# Designing a minibinder for a Rickettsia ferredoxin

The target is a 2Fe-2S ferredoxin from Rickettsia bellii, a member of a family of iron-sulfur electron carriers.

Target sequence: MSKTIKVTFVINNGEEKIIEAPLGLSILEVAHSNSIDLEGACEGSLACATCHVILEEEFYNKLEKPKEEEEDMLDLAFGLTDTSRLGCQIILTEKLDGIKVRLPSATRNIK

Starting minibinder, 83 residues: SNREWIAQMLEIRKLIKHMTDLEEFERIVNLAIVLIREFPEHLNASAQIVSKLKEYAEEMGDPEYRRLADEAIDVWFEVEPRQ

Co-folded model of the target and the binder:
Amino acid sequence: MSKTIKVTFVINNGEEKIIEAPLGLSILEVAHSNSIDLEGACEGSLACATCHVILEEEFYNKLEKPKEEEEDMLDLAFGLTDTSRLGCQIILTEKLDGIKVRLPSATRNIK
Amino acid sequence: SNREWIAQMLEIRKLIKHMTDLEEFERIVNLAIVLIREFPEHLNASAQIVSKLKEYAEEMGDPEYRRLADEAIDVWFEVEPRQ
Repeated sequence: MSKTIKVTFVINNGEEKIIEAPLGLSILEVAHSNSIDLEGACEGSLACATCHVILEEEFYNKLEKPKEEEEDMLDLAFGLTDTSRLGCQIILTEKLDGIKVRLPSATRNIK
Repeated sequence: SNREWIAQMLEIRKLIKHMTDLEEFERIVNLAIVLIREFPEHLNASAQIVSKLKEYAEEMGDPEYRRLADEAIDVWFEVEPRQ
């Protein structure tokens, strides 16, 4: 049996959705498998920033540093923060049990 | 196809990273317009590109960059109501 960890998605209306997710999935894969409205249009290929999520600093510091390609795509994201990552690049491991990710509030604002 | 869209998005990301002049900027604007028109199902991703182009044009302060960015913006809003 696959071991699971607790993942919490905070969606735009402030609602929290708590998912028990198998290790080895990405945050994007968990979102798609659980009807969480995280777009991820390029399906993890780093060709877009539509899987942008915002983490708590504690969990952000547990992740490996983003690859250059991820940093380049994040530069295009709306609402970028110091703890932003692309959800397709966050792979669930035991040390991430309890991870909370917030969906950004803006997905299509040209300002 | 989605494979074609992904390939074009990777190309435009590379072009944005390395652009240095108006000719390159115009090329990027034209590709962005193609992406908006050919892949209206990905308007959120296109919005990210158009917003970056607008931001760059503002930093340059040159009316030619602004005109080109406005072309991409106009196309995006033309397509957006169809969704």

The target's site combines loop residues between E39 and T50, a helical stretch from E68 to L76, the adjoining F78, and a tail from R108 to K111. The binder faces it with helices 1, 3 and 4.

All structures and binding effects here are model predictions, so experiments might show something different. Each candidate is compared with the baseline, the best design so far. Mutations are always in the binder, and target residues are labelled as such.

## N44→Q and A47→D

On helix 3, N44 hydrogen-bonds to target E39 and R108, while A47 rests against target F78 and I110. Do these mutations compromise binding?

Prediction: Yes, binding is compromised. Q44 loses those hydrogen bonds. D47 bonds to the backbone of target N109 and I110, but placing a charge beside hydrophobic side chains may cost more than it returns.

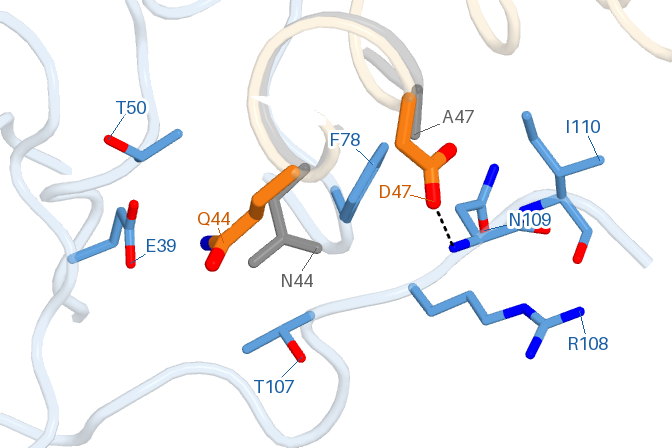
A47→D and N44→Q near target E39, F78 and R108 to I110, with old side chains gray, new ones orange and target residues blue. These views use one predicted model apiece and draw its polar contacts as dashes; some don't hold up in repeat predictions, and the text doesn't count them.

## I6→D and R13→V

On helix 1, I6 touches target C42, S45 and A47. R13 hydrogen-bonds to the backbone of target L46 and lies against target E69, D72 and M73. Would you expect these mutations to loosen the binder's hold?

Prediction: No, the hold tightens, and this becomes the baseline. D6 hydrogen-bonds to target S45, while V13 meets target D72, M73 and L76. A polar partner for serine and a compact hydrophobic group beside methionine and leucine could both help.

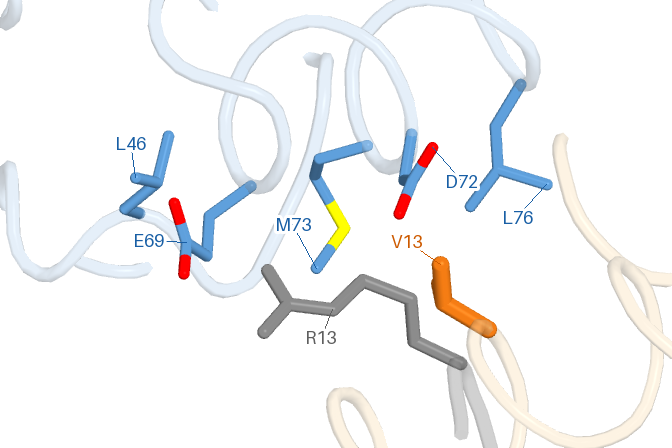
R13→V with target L46, E69, D72, M73 and L76.

## K17→I, A45→G and K54→Q

K17 on helix 1 forms salt bridges with target E68 and D72. On helix 3, A45 grazes target A41, C48 and T50, and K54 hydrogen-bonds to the backbone of target K111. Is this candidate an upgrade?

Prediction: No, it is a large downgrade. I17 cannot pair with the acids, and Q54 loses the backbone bond. Glycine may also destabilize the helix.

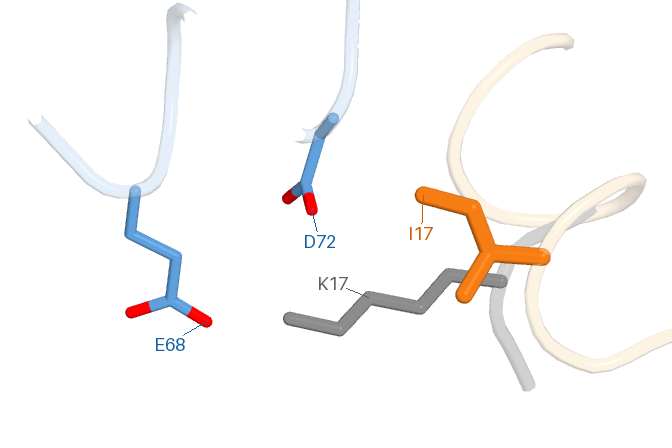
K17→I with target E68 and D72.

## N44→F and K52→R

N44 hydrogen-bonds to target E39. K52, also on helix 3, touches target L76 and holds target D75 through a salt bridge and a backbone hydrogen bond. How does this candidate compare with the baseline?

Prediction: It probably underperforms. F44 touches target E39 and T50 without hydrogen bonding, and R52 keeps only target L76. Preserving the positive charge does not preserve the salt bridge, suggesting that side-chain shape matters too.

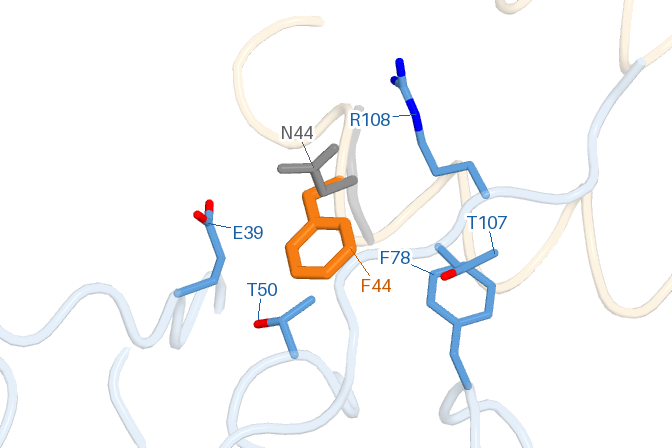
N44→F with target E39, T50 and R108.

## D6→I and S51→Q

D6 hydrogen-bonds to target S45. S51 on helix 3 touches target F78 and bonds to the backbone of target N109. Does binding suffer with these mutations?

Prediction: Yes, it suffers badly. I6 gives up the serine bond, and Q51 bonds to the backbone of target K111 instead. The longer glutamine may fit poorly beside target F78, though either mutation could be responsible.

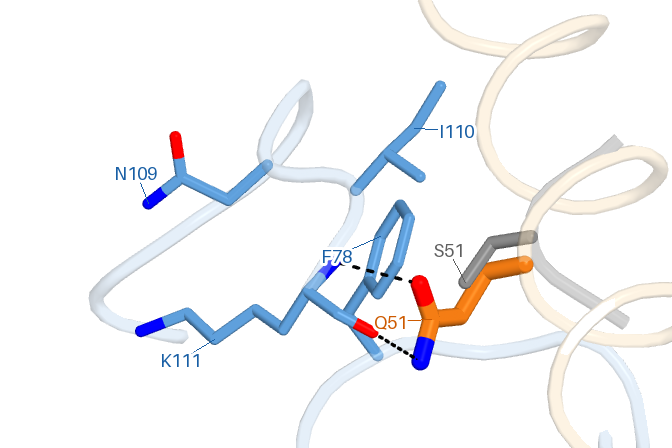
S51→Q with target F78, N109, I110 and K111.

## D6→P and A45→R

D6 contacts target S45 and A47, while A45 lies at the edge of target A41, C48 and T50. Would you expect the hold to loosen?

Prediction: Yes, it loosens greatly, and the binder has no reliable modelled placement. Contacts therefore cannot explain the result. Proline may distort helix 1, and arginine may be too bulky for the space alanine occupies.

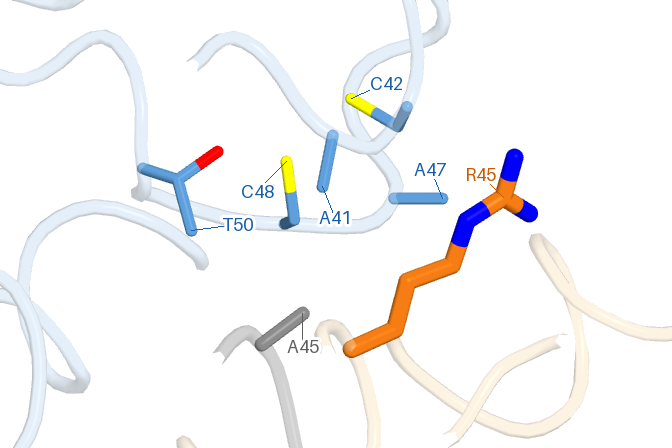
A45→R with target A41, C42, A47, C48 and T50.

## V13→I and N44→F

V13 sits against target D72, M73 and L76, and N44 hydrogen-bonds to target E39. Is this pair an upgrade?

Prediction: No, it is a steep downgrade. I13 keeps the same neighbors, while F44 touches target E39 and R108 without the hydrogen bond. Losing that bond may contribute, but the contacts do not explain so large a drop.

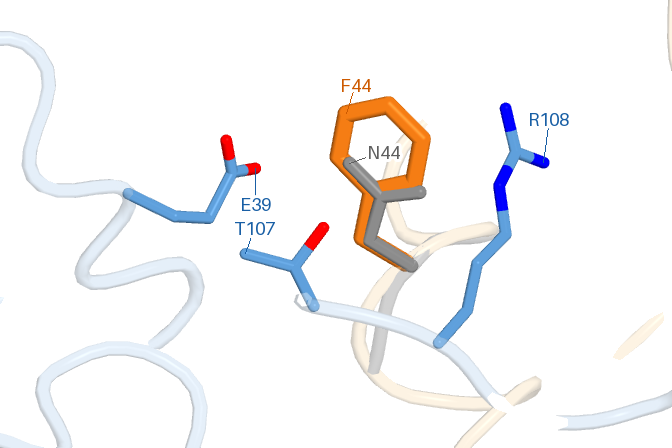
N44→F with target E39, T107 and R108.

## A45→G and I73→V

A45 only brushes target A41, C48 and T50, and I73 on helix 4 only brushes target I110. How does trimming both affect the binder?

Prediction: It probably falls far below the baseline. Both positions stay in light contact, but binder Q48 loses target F78 and binder K52 loses its salt bridge. These residues may support the helices that present other side chains.

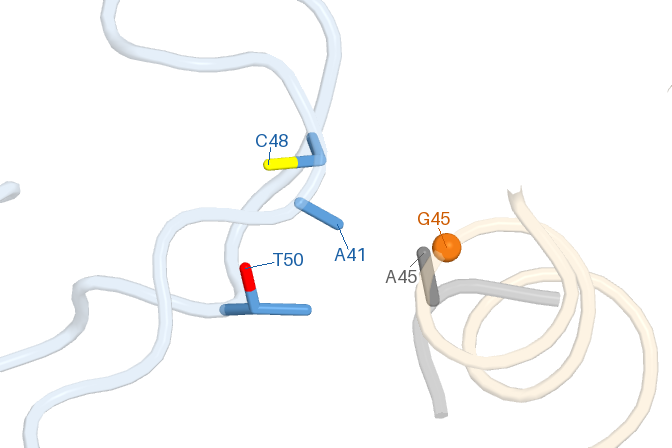
A45→G with target A41, C48 and T50.

## I49→S and K52→N

I49 on helix 3 grazes target L76, and K52 pairs with target D75. Do these mutations compromise binding?

Prediction: Yes, severely. S49 makes no lasting target contact. N52 bonds to the backbone of target L76 but loses target D75. Removing a hydrophobic side chain and a charge pair together probably weakens this patch.

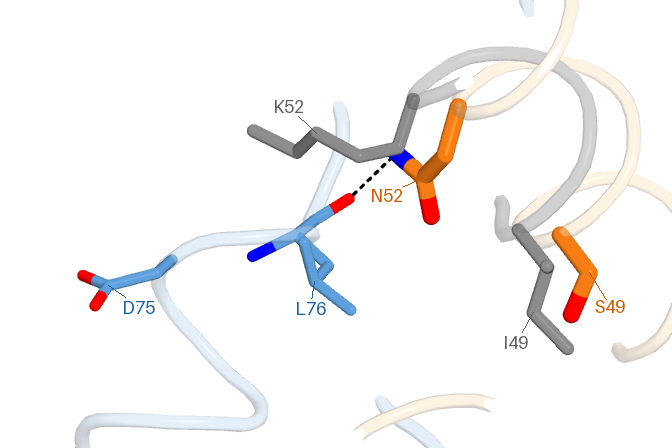
K52→N and I49→S with target D75 and L76.

## N2→Q, W5→Y and K52→R

N2, in the opening loop, brushes target E43. W5 on helix 1 hydrogen-bonds to the backbone of target A47, and K52 pairs with target D75. Would you expect a looser hold?

Prediction: Yes, much looser. Q2 grazes target S45 and Y5 keeps the backbone bond, but R52 again misses target D75. Binder Q48 and S51 also lose target F78, so the cost may be spread along helix 3.

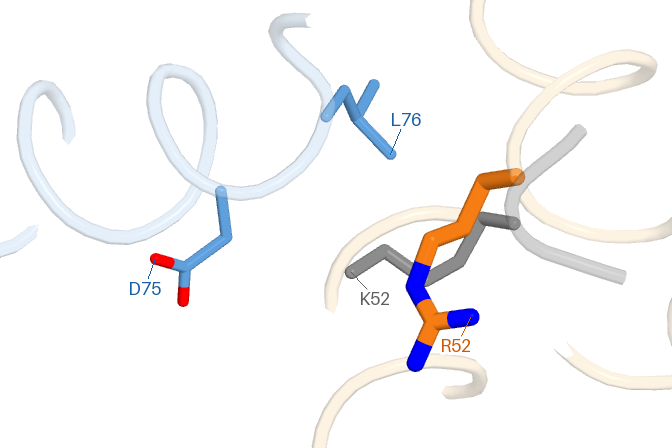
K52→R with target D75 and L76.

## Q48→R, K52→M and F77→L

Q48 on helix 3 bonds to the backbone of target A49 and touches target L76 and F78. K52 pairs with target D75, and F77 on helix 4 meets target I110 and K111. Is this an upgrade?

Prediction: No, it is a major downgrade. R48 adds contact with target T50 but loses the backbone bond, M52 disengages, and L77 loses target I110. Polar and hydrophobic losses probably both contribute.

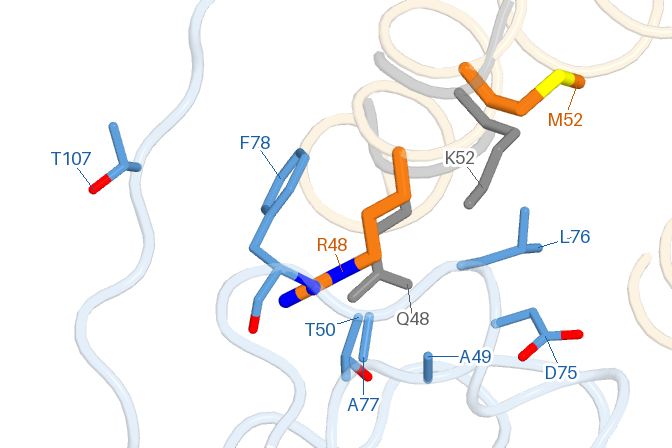
Q48→R and K52→M with target A49, T50, D75, L76 and F78.

## M9→V and I73→N

M9 on helix 1 lies against target A47, and I73 grazes target I110. How does this candidate measure up?

Prediction: It probably underperforms by a wide margin. V9 touches target M73 instead, and N73 bonds to the backbone of target K111. Binder Q48 loses target L76 and F78, suggesting that the new hydrogen bonding fails to offset disturbed hydrophobic packing.

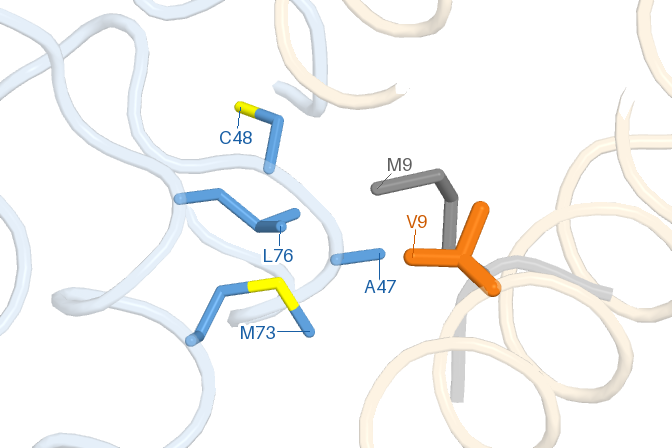
M9→V with target A47, C48, M73 and L76.

## V13→Y, K52→Y and K54→M

V13 meets target D72, M73 and L76, K52 pairs with target D75, and K54 bonds to the backbone of target K111. Is binding compromised here?

Prediction: Yes, heavily. The binder shifts, with Y13 reaching target C48, A49 and T50. Y52 and M54 touch target L76 and I110, respectively, without the lysines' polar bonds. Binder D6 leaves target S45 and approaches the like-charged target E43. Aromatic bulk may force this rearrangement.

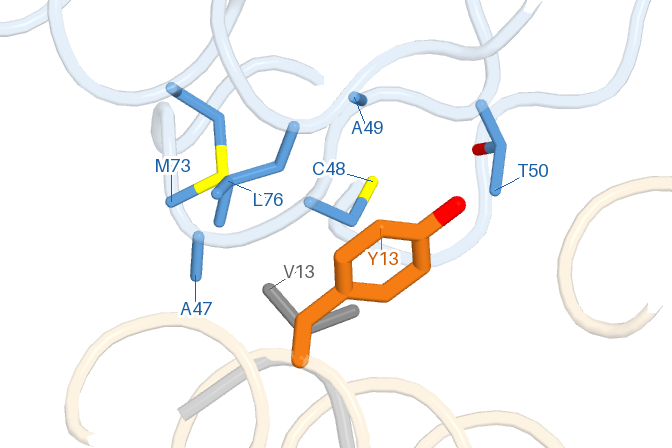
V13→Y with target C48, A49, T50, M73 and L76, the old binder overlaid on the new pose.

## N44→E and Q48→N

N44 hydrogen-bonds to target E39. Q48 bonds to the backbone of target A49 and touches target L76 and F78. Would you expect the hold to slacken?

Prediction: Yes, it slackens. E44 trades target E39 for a salt bridge with target R108. N48 bonds to the backbone of target T107 but loses target A49 and F78, perhaps because it is too short.

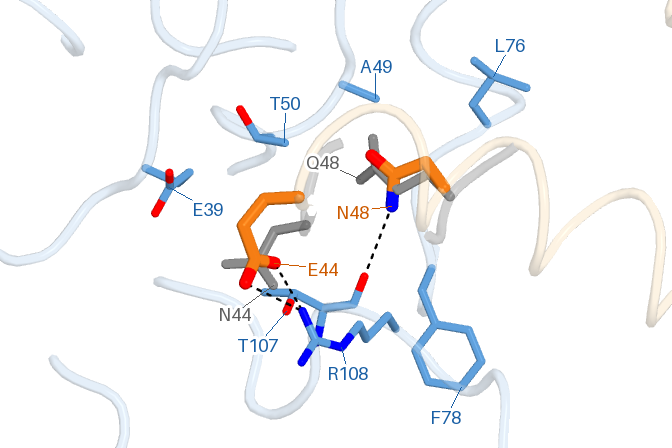
Q48→N and N44→E with target E39, A49, F78, T107 and R108.

## I16→L and E55→R

I16 on helix 1 grazes target L76, while E55 on helix 3 has no persistent target contact. Is this pair an upgrade?

Prediction: Yes, it is an upgrade and becomes the baseline. L16 still grazes target L76, R55 brushes target F78, and binder K54 gains a backbone bond to target I110. These small changes explain little. Leucine may suit the helix, or arginine may complement the acidic target.

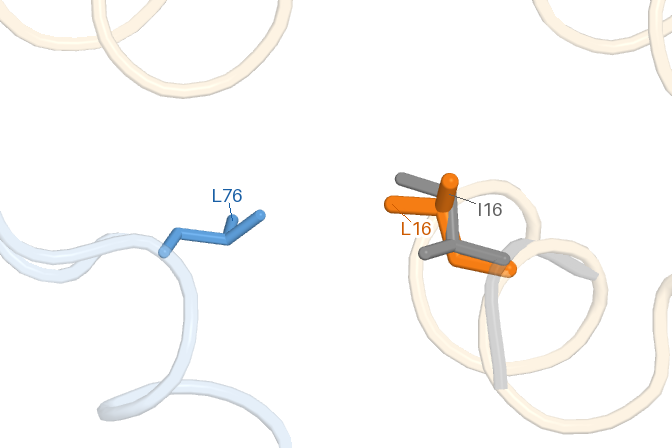
I16→L with target L76.

## V13→R and Q48→E

V13 now touches target D72 and M73. Q48 bonds to the backbone of target A49 and meets target L76 and F78. How does this candidate compare?

Prediction: It probably does far worse than the baseline. R13 regains its backbone bond to target L46, while E48 bonds to the backbone of target A49 and T50 but loses target F78. Confining charged groups in the interface may outweigh the added bonds.

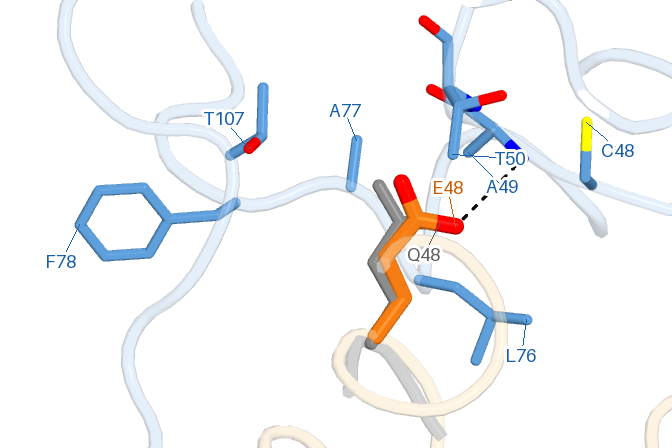
Q48→E with target A49, T50, L76 and F78.

## Q48→E, S51→N and W76→F

Q48 and S51 both touch target F78, and they bond to the backbone of target A49 and N109, respectively. W76 on helix 4 meets target R108 and I110. Do these mutations compromise binding?

Prediction: No, they strengthen it, giving a new baseline. Both backbone bonds disappear, but E48 keeps target L76 and F78, N51 keeps target F78, and F76 keeps target I110. Binder W5 settles against target A41, C42 and C48, perhaps improving the fit. Q48→E also appears in the previous candidate, so its effect may depend on the accompanying mutations.

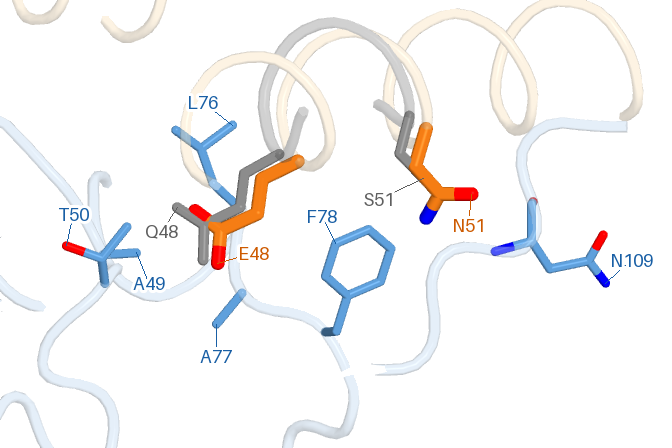
Q48→E and S51→N with target A49, L76, F78 and N109.

## V13→I, N44→R and E80→D

V13 touches target D72, M73 and L76. N44 hydrogen-bonds to target E39 and R108, and E80, in the loop after helix 4, pairs with target R108. Would you expect a looser hold?

Prediction: Yes, it loosens, so the baseline stands. D80 keeps the salt bridge, but I13 loses target D72 and R44 touches only target T50. Losing asparagine's hydrogen bonds is a plausible cause.

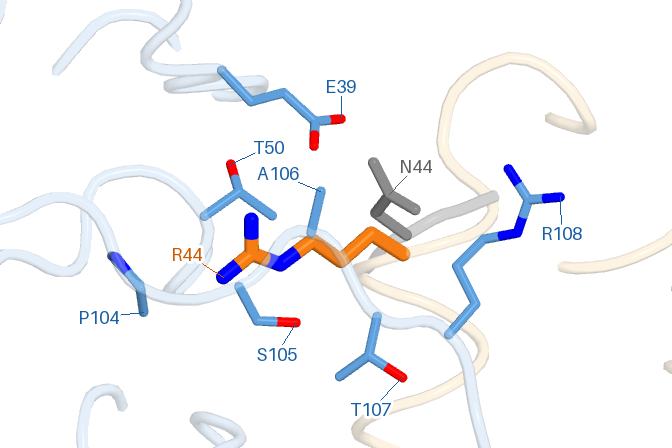
N44→R with target E39, T50 and R108.

## The resulting design

The best design overall carries I6→D, R13→V, I16→L, Q48→E, S51→N, E55→R and W76→F. It is predicted to bind far better than the starting design, with a confidently modelled interface.

Final sequence: SNREWDAQMLEIVKLLKHMTDLEEFERIVNLAIVLIREFPEHLNASAEIVNKLKRYAEEMGDPEYRRLADEAIDVFFEVEPRQ

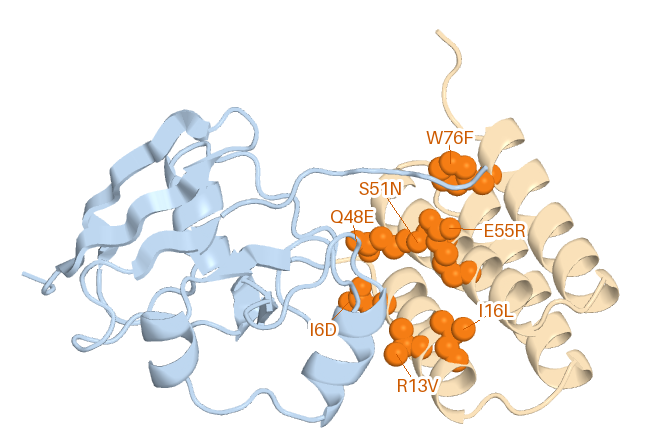
The final complex, with the target pale blue, the binder pale orange and side chains that differ from the start as orange spheres.

## What this target wants from a binder

Every candidate combines mutations, so preferences at individual positions are inferences.

On helix 1, the predictions favor hydrophobic W5, M9 and L10 against the target loop around A47, with D6 bonding to target S45. Position 13 suits a compact valine beside target M73 and L76, and K17 complements target E68 and D72.

On helix 3, they favor N44 for hydrogen bonds to target E39 and R108, and K52 for pairing with target D75. Every candidate replacing either falls behind. Small alanines suit positions 45 and 47, while E48 and N51 together keep contact with target F78, and K54 bonds to the backbone of target K111.

Target I110 draws a hydrophobic cluster of binder A47, V50, I73, F76 and F77, with binder E80 pairing with target R108 nearby.

The predictions argue against glycine or proline at the helical positions tried, larger side chains at 13, polar replacements for I49 or I73, and trading hydrophobic packing for extra hydrogen bonds.